Side-chain edits in a minibinder against an ABC transporter ATPase

The surface this binder covers is a patchwork of helices and loops, where exposed valines, alanines, leucines and a phenylalanine lie among asparagines, glutamines and arginines. It belongs to the ATPase component of a putative ABC-type cobalamin/Fe3+-siderophore transport system from Enterobacteriaceae. The binder has 68 residues, arranged as four helices and a closing loop.

Target sequence: MLRSFSAGYSTQPVITDLNVPLLPRGKITILLGPNGCGKSTLLRSLAGLNNADGEALLDGEDLMSLSFAERAQKVVFLPQSLPQGVHLHVLESIIVVLRASGGRDNAQGRSQILAILEQLGITHLALQYLDQLSGGQRQLVGLAQSLIRRPELLLLDEPLSALDLNYQFHVMDLVRRDTQAQNRVTIVVAHDINIALRHGDHVLMLKDGRLVASGAPDLPSDQRSPRAGDGDYCGASG

Starting binder: MLEEVLKKVELSKEKAKENGIDPDVIEKLVKSDDFKAMVEEFKDMGLSVEVLIYFISQGQFFFPPSLN

In silico complex, binder last:
Amino acid sequence: MLRSFSAGYSTQPVITDLNVPLLPRGKITILLGPNGCGKSTLLRSLAGLNNADGEALLDGEDLMSLSFAERAQKVVFLPQSLPQGVHLHVLESIIVVLRASGGRDNAQGRSQILAILEQLGITHLALQYLDQLSGGQRQLVGLAQSLIRRPELLLLDEPLSALDLNYQFHVMDLVRRDTQAQNRVTIVVAHDINIALRHGDHVLMLKDGRLVASGAPDLPSDQRSPRAGDGDYCGASG
Amino acid sequence: MLEEVLKKVELSKEKAKENGIDPDVIEKLVKSDDFKAMVEEFKDMGLSVEVLIYFISQGQFFFPPSLN
């Protein structure tokens, strides 16, 4: 829940007095809106990467009152653009993230890493260096690093933009299943409303730093589904 | 290692800004006890400063919980 939330620069805020109701746990919320409307600023501010004012409540706890370490244990942000990597193996990078998040590099921890790599279809990259990866491979590795941290709030900024469309659908199904299994809040920034309607459980629409719409993508209050939406294809919601 | 990290974080502020991370937030972070703990954890793992800067520059902050 956001209450009177403002973020950006103090003299030129991108988001001013934003109010967002409780978002469902175990479900994907898709964040839509035109470029420059404040989507990425919102995600970064929730992660503590921008200065912000107001309240950002997660289970009644204000994220704005947490230390860097306390917030980082609860909130993970995956940016749209990932830098060229360093000379570190993919597997090593995920072990680093696991250990730095309080996990153990033991048989259980390694099993969790391998399961994520297998589900993402990137087990074959495990011994490649981060600086050898394509843009799409970097996005998948970044997602693996994010998922192994087991956040309570997962923030993904166009996480699949470098992937072909069929693979995007596969990865979104994985993210949804992981969100359900961990009972977390997941927010995904997307530009394509068709992707949002296909894979999202809840939609937020921003414009000019304001919430202009929210609701379920299958049956919005102001729109009737196509005739097939309730029966055969869209009935697999939630 | 801390002094080397602080010098390189100053140089990496422009990269962080390119990713939309507020340089003022980075400056607050590096002064925190949480950051000092993160640097020690990386040192204990045998990781280079370049690896630490790689994660910081993309806004991925993660800190070990207190050991005690």

All structures and outcomes here come from computation, and none is measured. Each design edits the reference, meaning the best binder so far, which at first is the starting sequence.

Design 1. Relative to the reference, Y54I in helix 4 is predicted to make binding neither stronger nor weaker. The binder's Tyr54 lies against target Pro83, Gly85, Val86 and Leu130, and isoleucine keeps all but Leu130. A branched hydrocarbon apparently covers this loop about as well as a ring does. The edit is not kept.

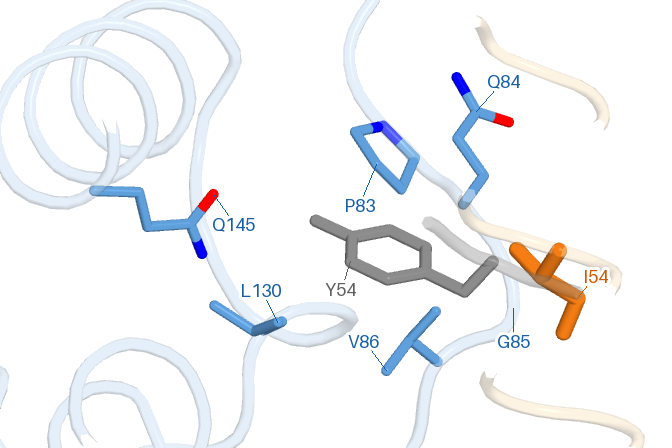
Y54I, with the old side chain gray, the new one orange, and target residues including Pro83, Gly85, Val86 and Leu130 blue. Only one of the repeated predictions is pictured each time, with dashes for its possible hydrogen bonds; the discussion ignores those that don't recur across predictions.

Design 2. With M45L in helix 3 and Q58M in helix 4, the modelled interface is likely on a par with the reference. Leu45 retains methionine's contact with target Arg99 but loses Val96, while Met58 rests on target Pro83 as glutamine did. Both edits roughly preserve side-chain size, which may be why little changes. Neither is carried forward.

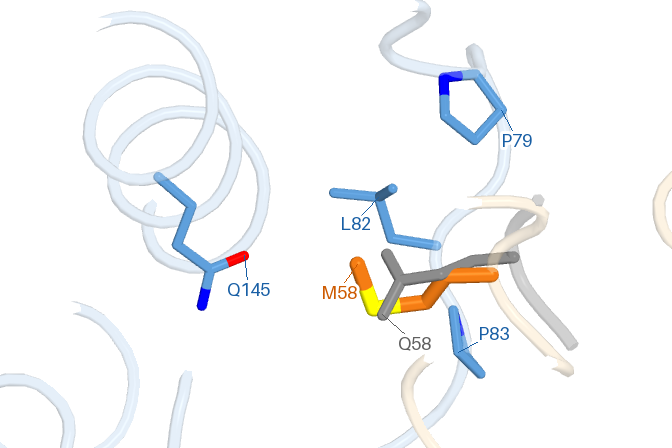
Q58M beside target Pro79, Leu82, Pro83 and Gln145.

Design 3. With Q58Y present, the binder's hold is expected to stay about the same. Where glutamine meets only target Pro83, tyrosine also reaches Pro79 and Leu82 and hydrogen-bonds to Gln145. Elsewhere, binder Phe62 loses target Arg149. The richer local contacts bring no net advantage, and Gln58 stays.

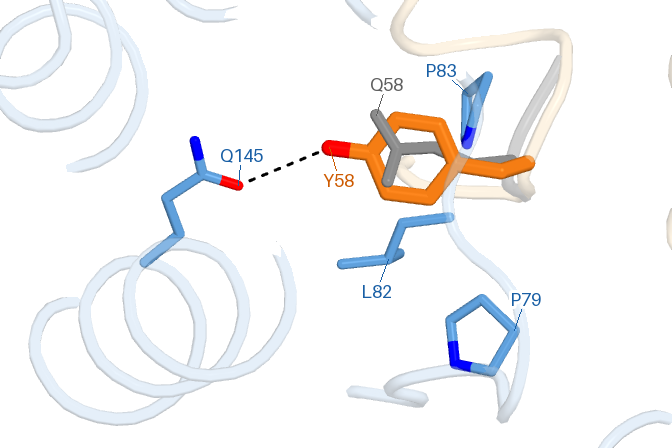
Q58Y among target Pro79, Leu82, Pro83 and Gln145.

Design 4. D22E, in the loop before helix 2, leaves the predicted interaction about as strong as the reference's. The backbone hydrogen bond to target Leu49 survives. The longer glutamate gives up a hydrogen bond to target Asn51 and leans on Tyr9 and Asn50, while binder Asp24 takes over bonding to Asn51. This looks like an even exchange, and Asp22 remains.

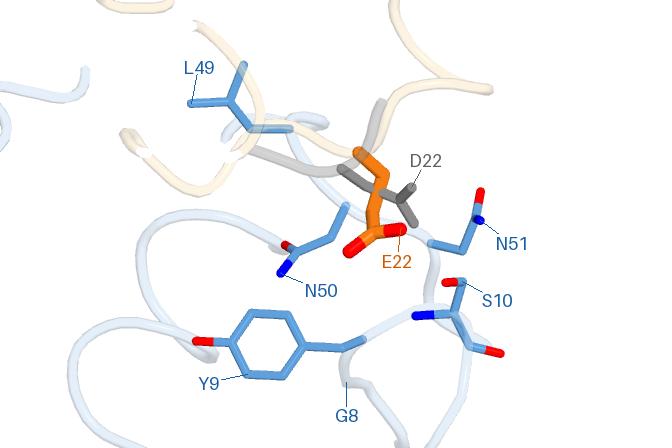
D22E near target Tyr9, Leu49, Asn50 and Asn51.

Design 5. The computed interface for F62L, in the closing loop, is likely better than that of the reference. Leucine stays on target Val97 and Ala100 but leaves Arg149, and the neighboring binder backbone loses hydrogen bonds to target Arg149 and Gln73. In return, binder Gln60 bonds to target Gln145, and binder Phe55 and Pro65 reach target Ser93 and Ala100, respectively. The smaller side chain may let the loop settle more comfortably on this nonpolar patch. F62L enters the reference.

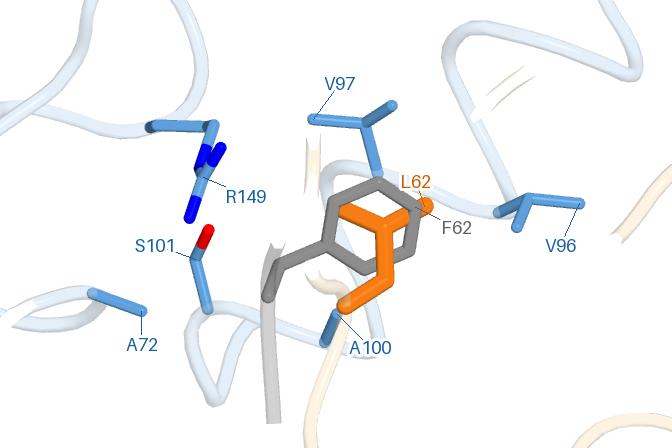
F62L facing target Val97, Ala100 and Arg149.

Design 6. With M45Y and F55R together, the binder's hold is predicted to loosen greatly. In the reference, Met45 touches target Val96 and Arg99, and Phe55 in helix 4 covers target Ser93, Val96 and Val97. The edited binder cannot be placed reliably, so its contacts are unknown. Burying a charge against valines is a plausible cost, as is crowding by tyrosine, but the two cannot be separated. Both edits are dropped.

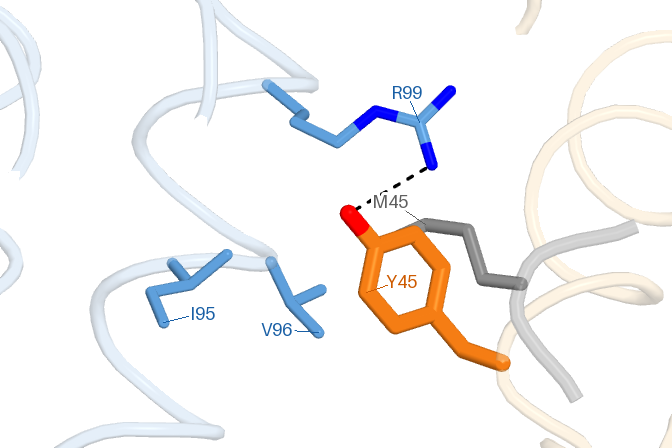
M45Y with target Ile95, Val96 and Arg99.

Design 7. Compared with the reference, N19I in helix 1 neither strengthens nor weakens predicted binding. Asparagine only grazes target Arg44 and Ser81, and isoleucine only grazes Arg44, although binder Ile21 gains contact with target Leu49. The position seems too peripheral for its polarity to matter much. Asn19 stays.

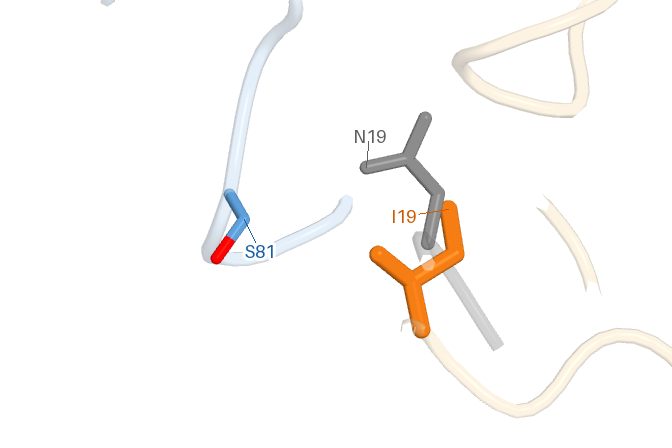
N19I near target Ser81.

Design 8. The modelled interface for V25P in helix 2 is likely worse than the reference's. Valine sits against target Leu49, Asn50 and Phe68, whereas proline trades Leu49 for Asn51. The backbone hydrogen bonds from binder Gly20 and Asp22 to target Arg44 and Leu49 disappear, as does the salt bridge from binder Glu41 to target Arg99. Proline restricts the backbone and may displace the preceding loop, a cost that new contacts elsewhere apparently fail to repay. Val25 is retained.

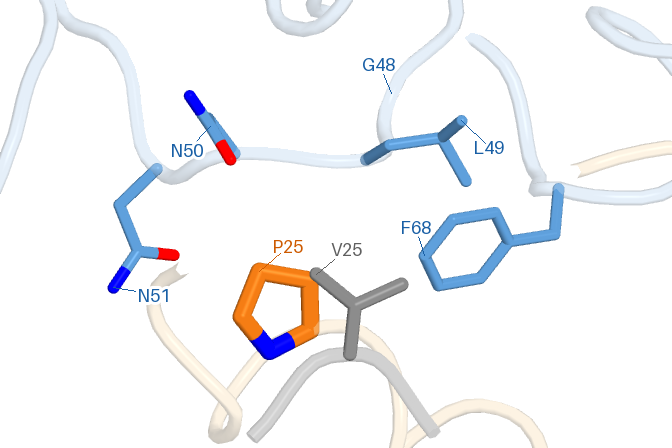
V25P beside target Leu49, Asn50, Asn51 and Phe68.

Design 9. With D34I in helix 3, the binder's hold is expected to loosen. Aspartate touches target Ala69 and hydrogen-bonds to its backbone. Isoleucine cannot form that bond and scarcely reaches the alanine, and other contacts lapse too, including that of binder Lys28 with target Phe68. Exposed backbone near the start of a helix generally suits a small hydrogen-bond acceptor, which probably explains the preference. The edit is discarded.

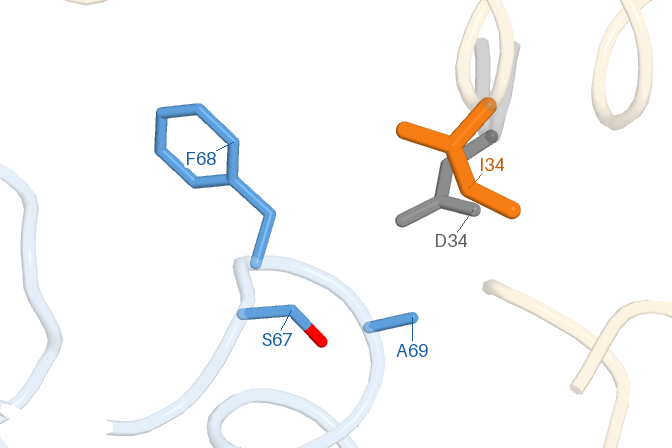
D34I opposite target Ser67, Phe68 and Ala69.

Design 10. Relative to the reference, D34L combined with E50H in helix 4 makes the predicted interaction far weaker. Before the edits, Asp34 bonds to the backbone of target Ala69 and Glu50 merely brushes target Val86. Afterwards there is no dependable model of the complex. Losing the aspartate fits the previous result, but histidine may contribute as well. Neither edit is kept.

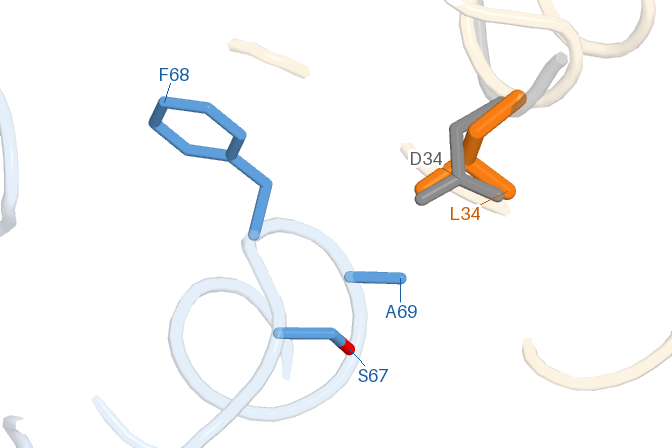
D34L with target Ser67, Phe68 and Ala69.

Design 11. The computed interface for D24T in helix 2 is likely equal to that of the reference. Aspartate makes only glancing contact with target Asn51, while threonine hydrogen-bonds to it, and binder Pro65 slips off target Ala100. A bond at the rim competes with water and may be worth little. Asp24 remains.

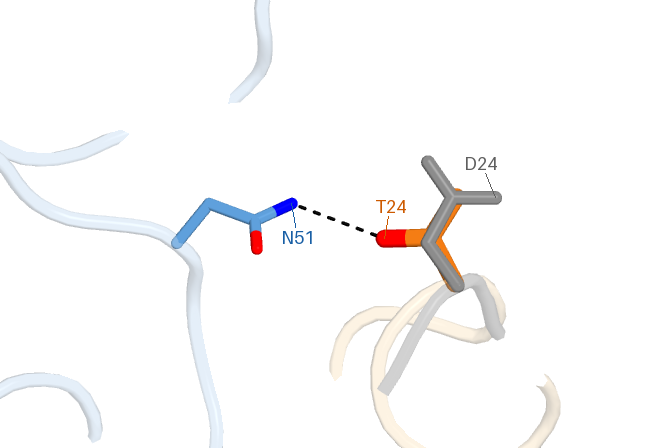
D24T next to target Asn51.

Design 12. Once F63P is present in the closing loop, the binder's grip is predicted to weaken. The phenylalanine ring spans target Phe68, Ala69 and Ala72. Proline reaches only Ala69, and binder Pro65 also loses target Gly102. Reduced nonpolar coverage of this target helix is a likely cause, perhaps together with a more constrained loop. Phe63 stays.

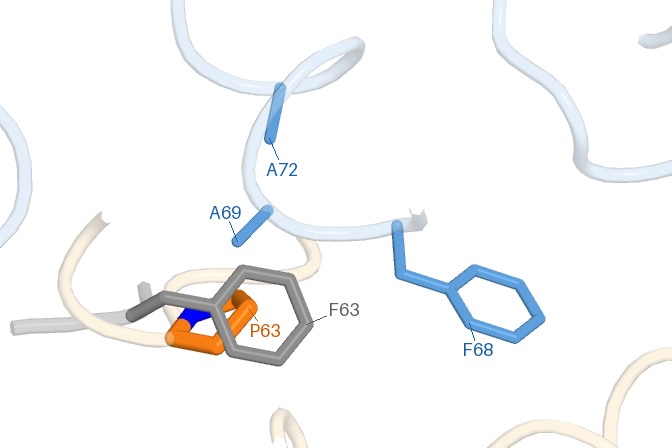
F63P against target Phe68, Ala69 and Ala72.

Design 13. K15I in helix 1 and L29N in helix 2 together leave predicted binding level with the reference. Position 15 has no lasting contact with the target in either form, and Asn29 meets target Phe68 as leucine did. Nearby, binder Lys28 leaves that ring, while binder Gln60 switches its hydrogen bond from target Gln145 to the backbone of Phe77. In this pairing, position 29 seems to accept a polar residue of similar size. The reference is unchanged.

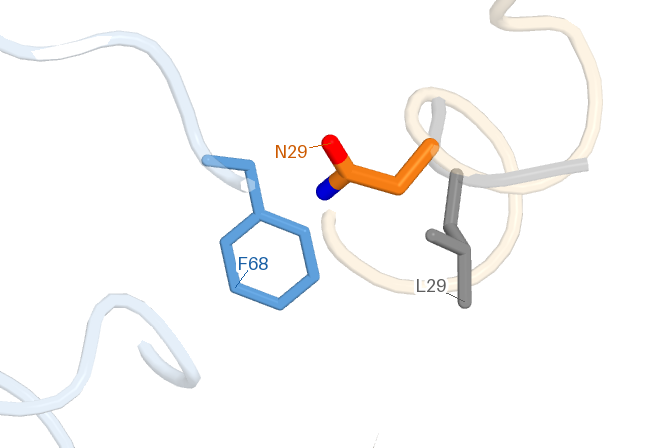
L29N beside target Phe68.

Design 14. With S12I in helix 1 and P65A in the closing loop, the modelled interface is likely far better than the reference's. Neither residue at position 12 steadily touches the target. Pro65 rests on target Ala100 and Gly102, whereas alanine only skims Arg99 and Gly102. The gains lie elsewhere: binder Ile21 meets target Leu49, the backbone of binder Asp22 bonds to target Asn50, and binder Asp34 bonds to target Ser67. Isoleucine might stabilize the binder's fold, or alanine might relax the loop, but the local contacts do not explain the result and neither edit is tested alone. Both join the reference.

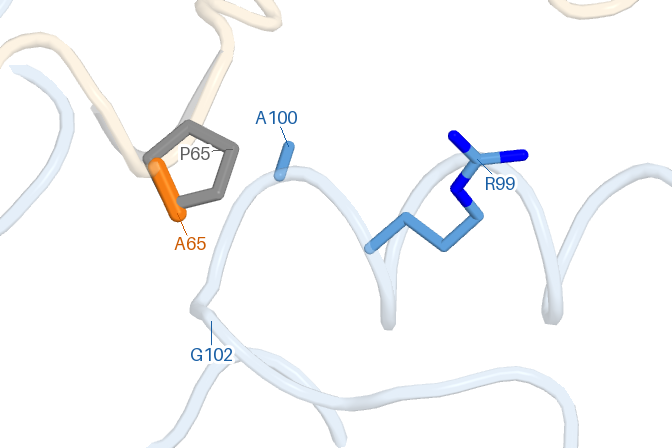
P65A near target Arg99, Ala100 and Gly102.

Design 15. With V25W present, the binder's hold is expected to loosen sharply. Tryptophan keeps valine's contacts with target Leu49 and Phe68, exchanges Asn50 for Gly48, and hydrogen-bonds to the Gly48 backbone. However, binder Lys28 and Phe61 lose target Phe68, which now meets binder Ser32 and Asp34, and Asp34 loses its bond to target Ser67. The bulky ring probably disturbs the fit around this patch. Val25 stays.

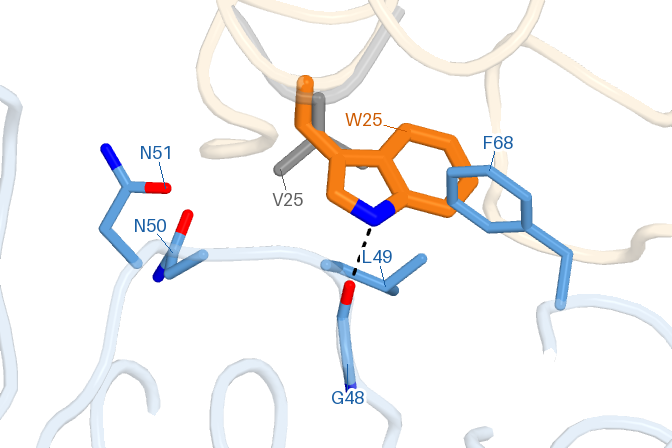
V25W among target Gly48, Leu49, Asn50 and Phe68.

Design 16. Relative to the reference, M45L alone makes the predicted interaction neither stronger nor weaker. As in design 2, leucine keeps target Arg99 and gives up Val96. Binder Phe42, Leu47 and Phe55 also cover that valine, which may make methionine's share dispensable. The edit is not adopted.

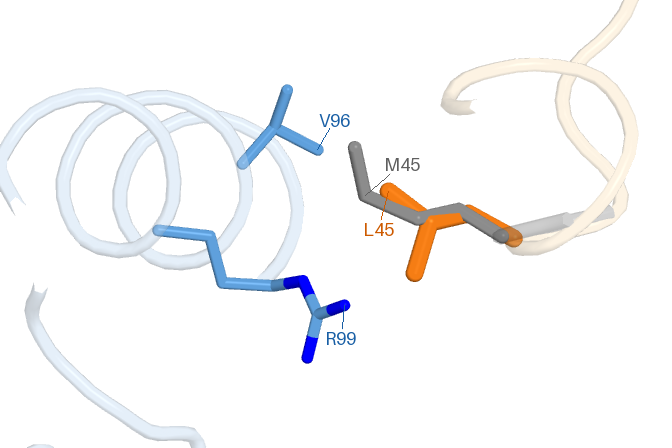
M45L facing target Val96 and Arg99.

The best binder overall is design 14, which carries S12I, F62L and P65A and is predicted to bind far better than the start, with a confidently modelled interface.

Final sequence: MLEEVLKKVELIKEKAKENGIDPDVIEKLVKSDDFKAMVEEFKDMGLSVEVLIYFISQGQFLFPASLN

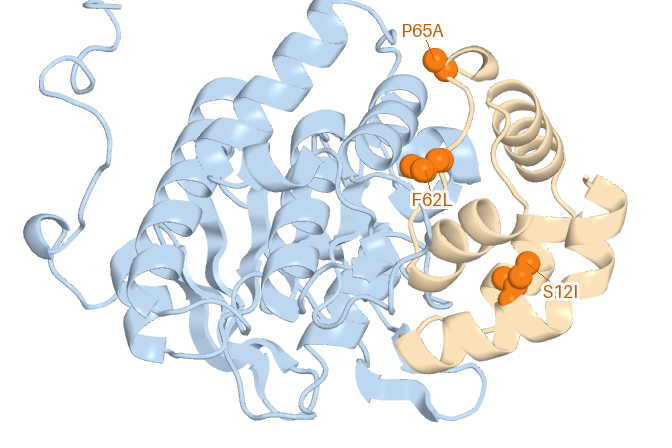
The whole final complex, with the target pale blue, the binder pale orange, and the side chains from S12I, F62L and P65A as orange spheres.

For this target, the predictions favor nonpolar side chains of suitable size on two patches. Around target Leu49, Phe68 and Ala69, they favor a compact valine at binder position 25 and an aromatic ring at 63. Around target Val96, Val97 and Ala100, they favor leucine over phenylalanine at binder position 62, alongside binder Phe42, Leu47 and Phe55. Polar anchoring comes from binder Asp34, bonded to target Ser67 and the adjoining backbone, and from the binder backbone at Gly20 and Asp22. Binder Ile12 and Ala65 are favored as a pair, while positions 19, 22, 24, 45, 54 and 58 accept the single edits tried without benefit. The predictions argue against proline at 25 or 63, tryptophan at 25, a hydrocarbon side chain at 34, and the combination of tyrosine at 45 with arginine at 55.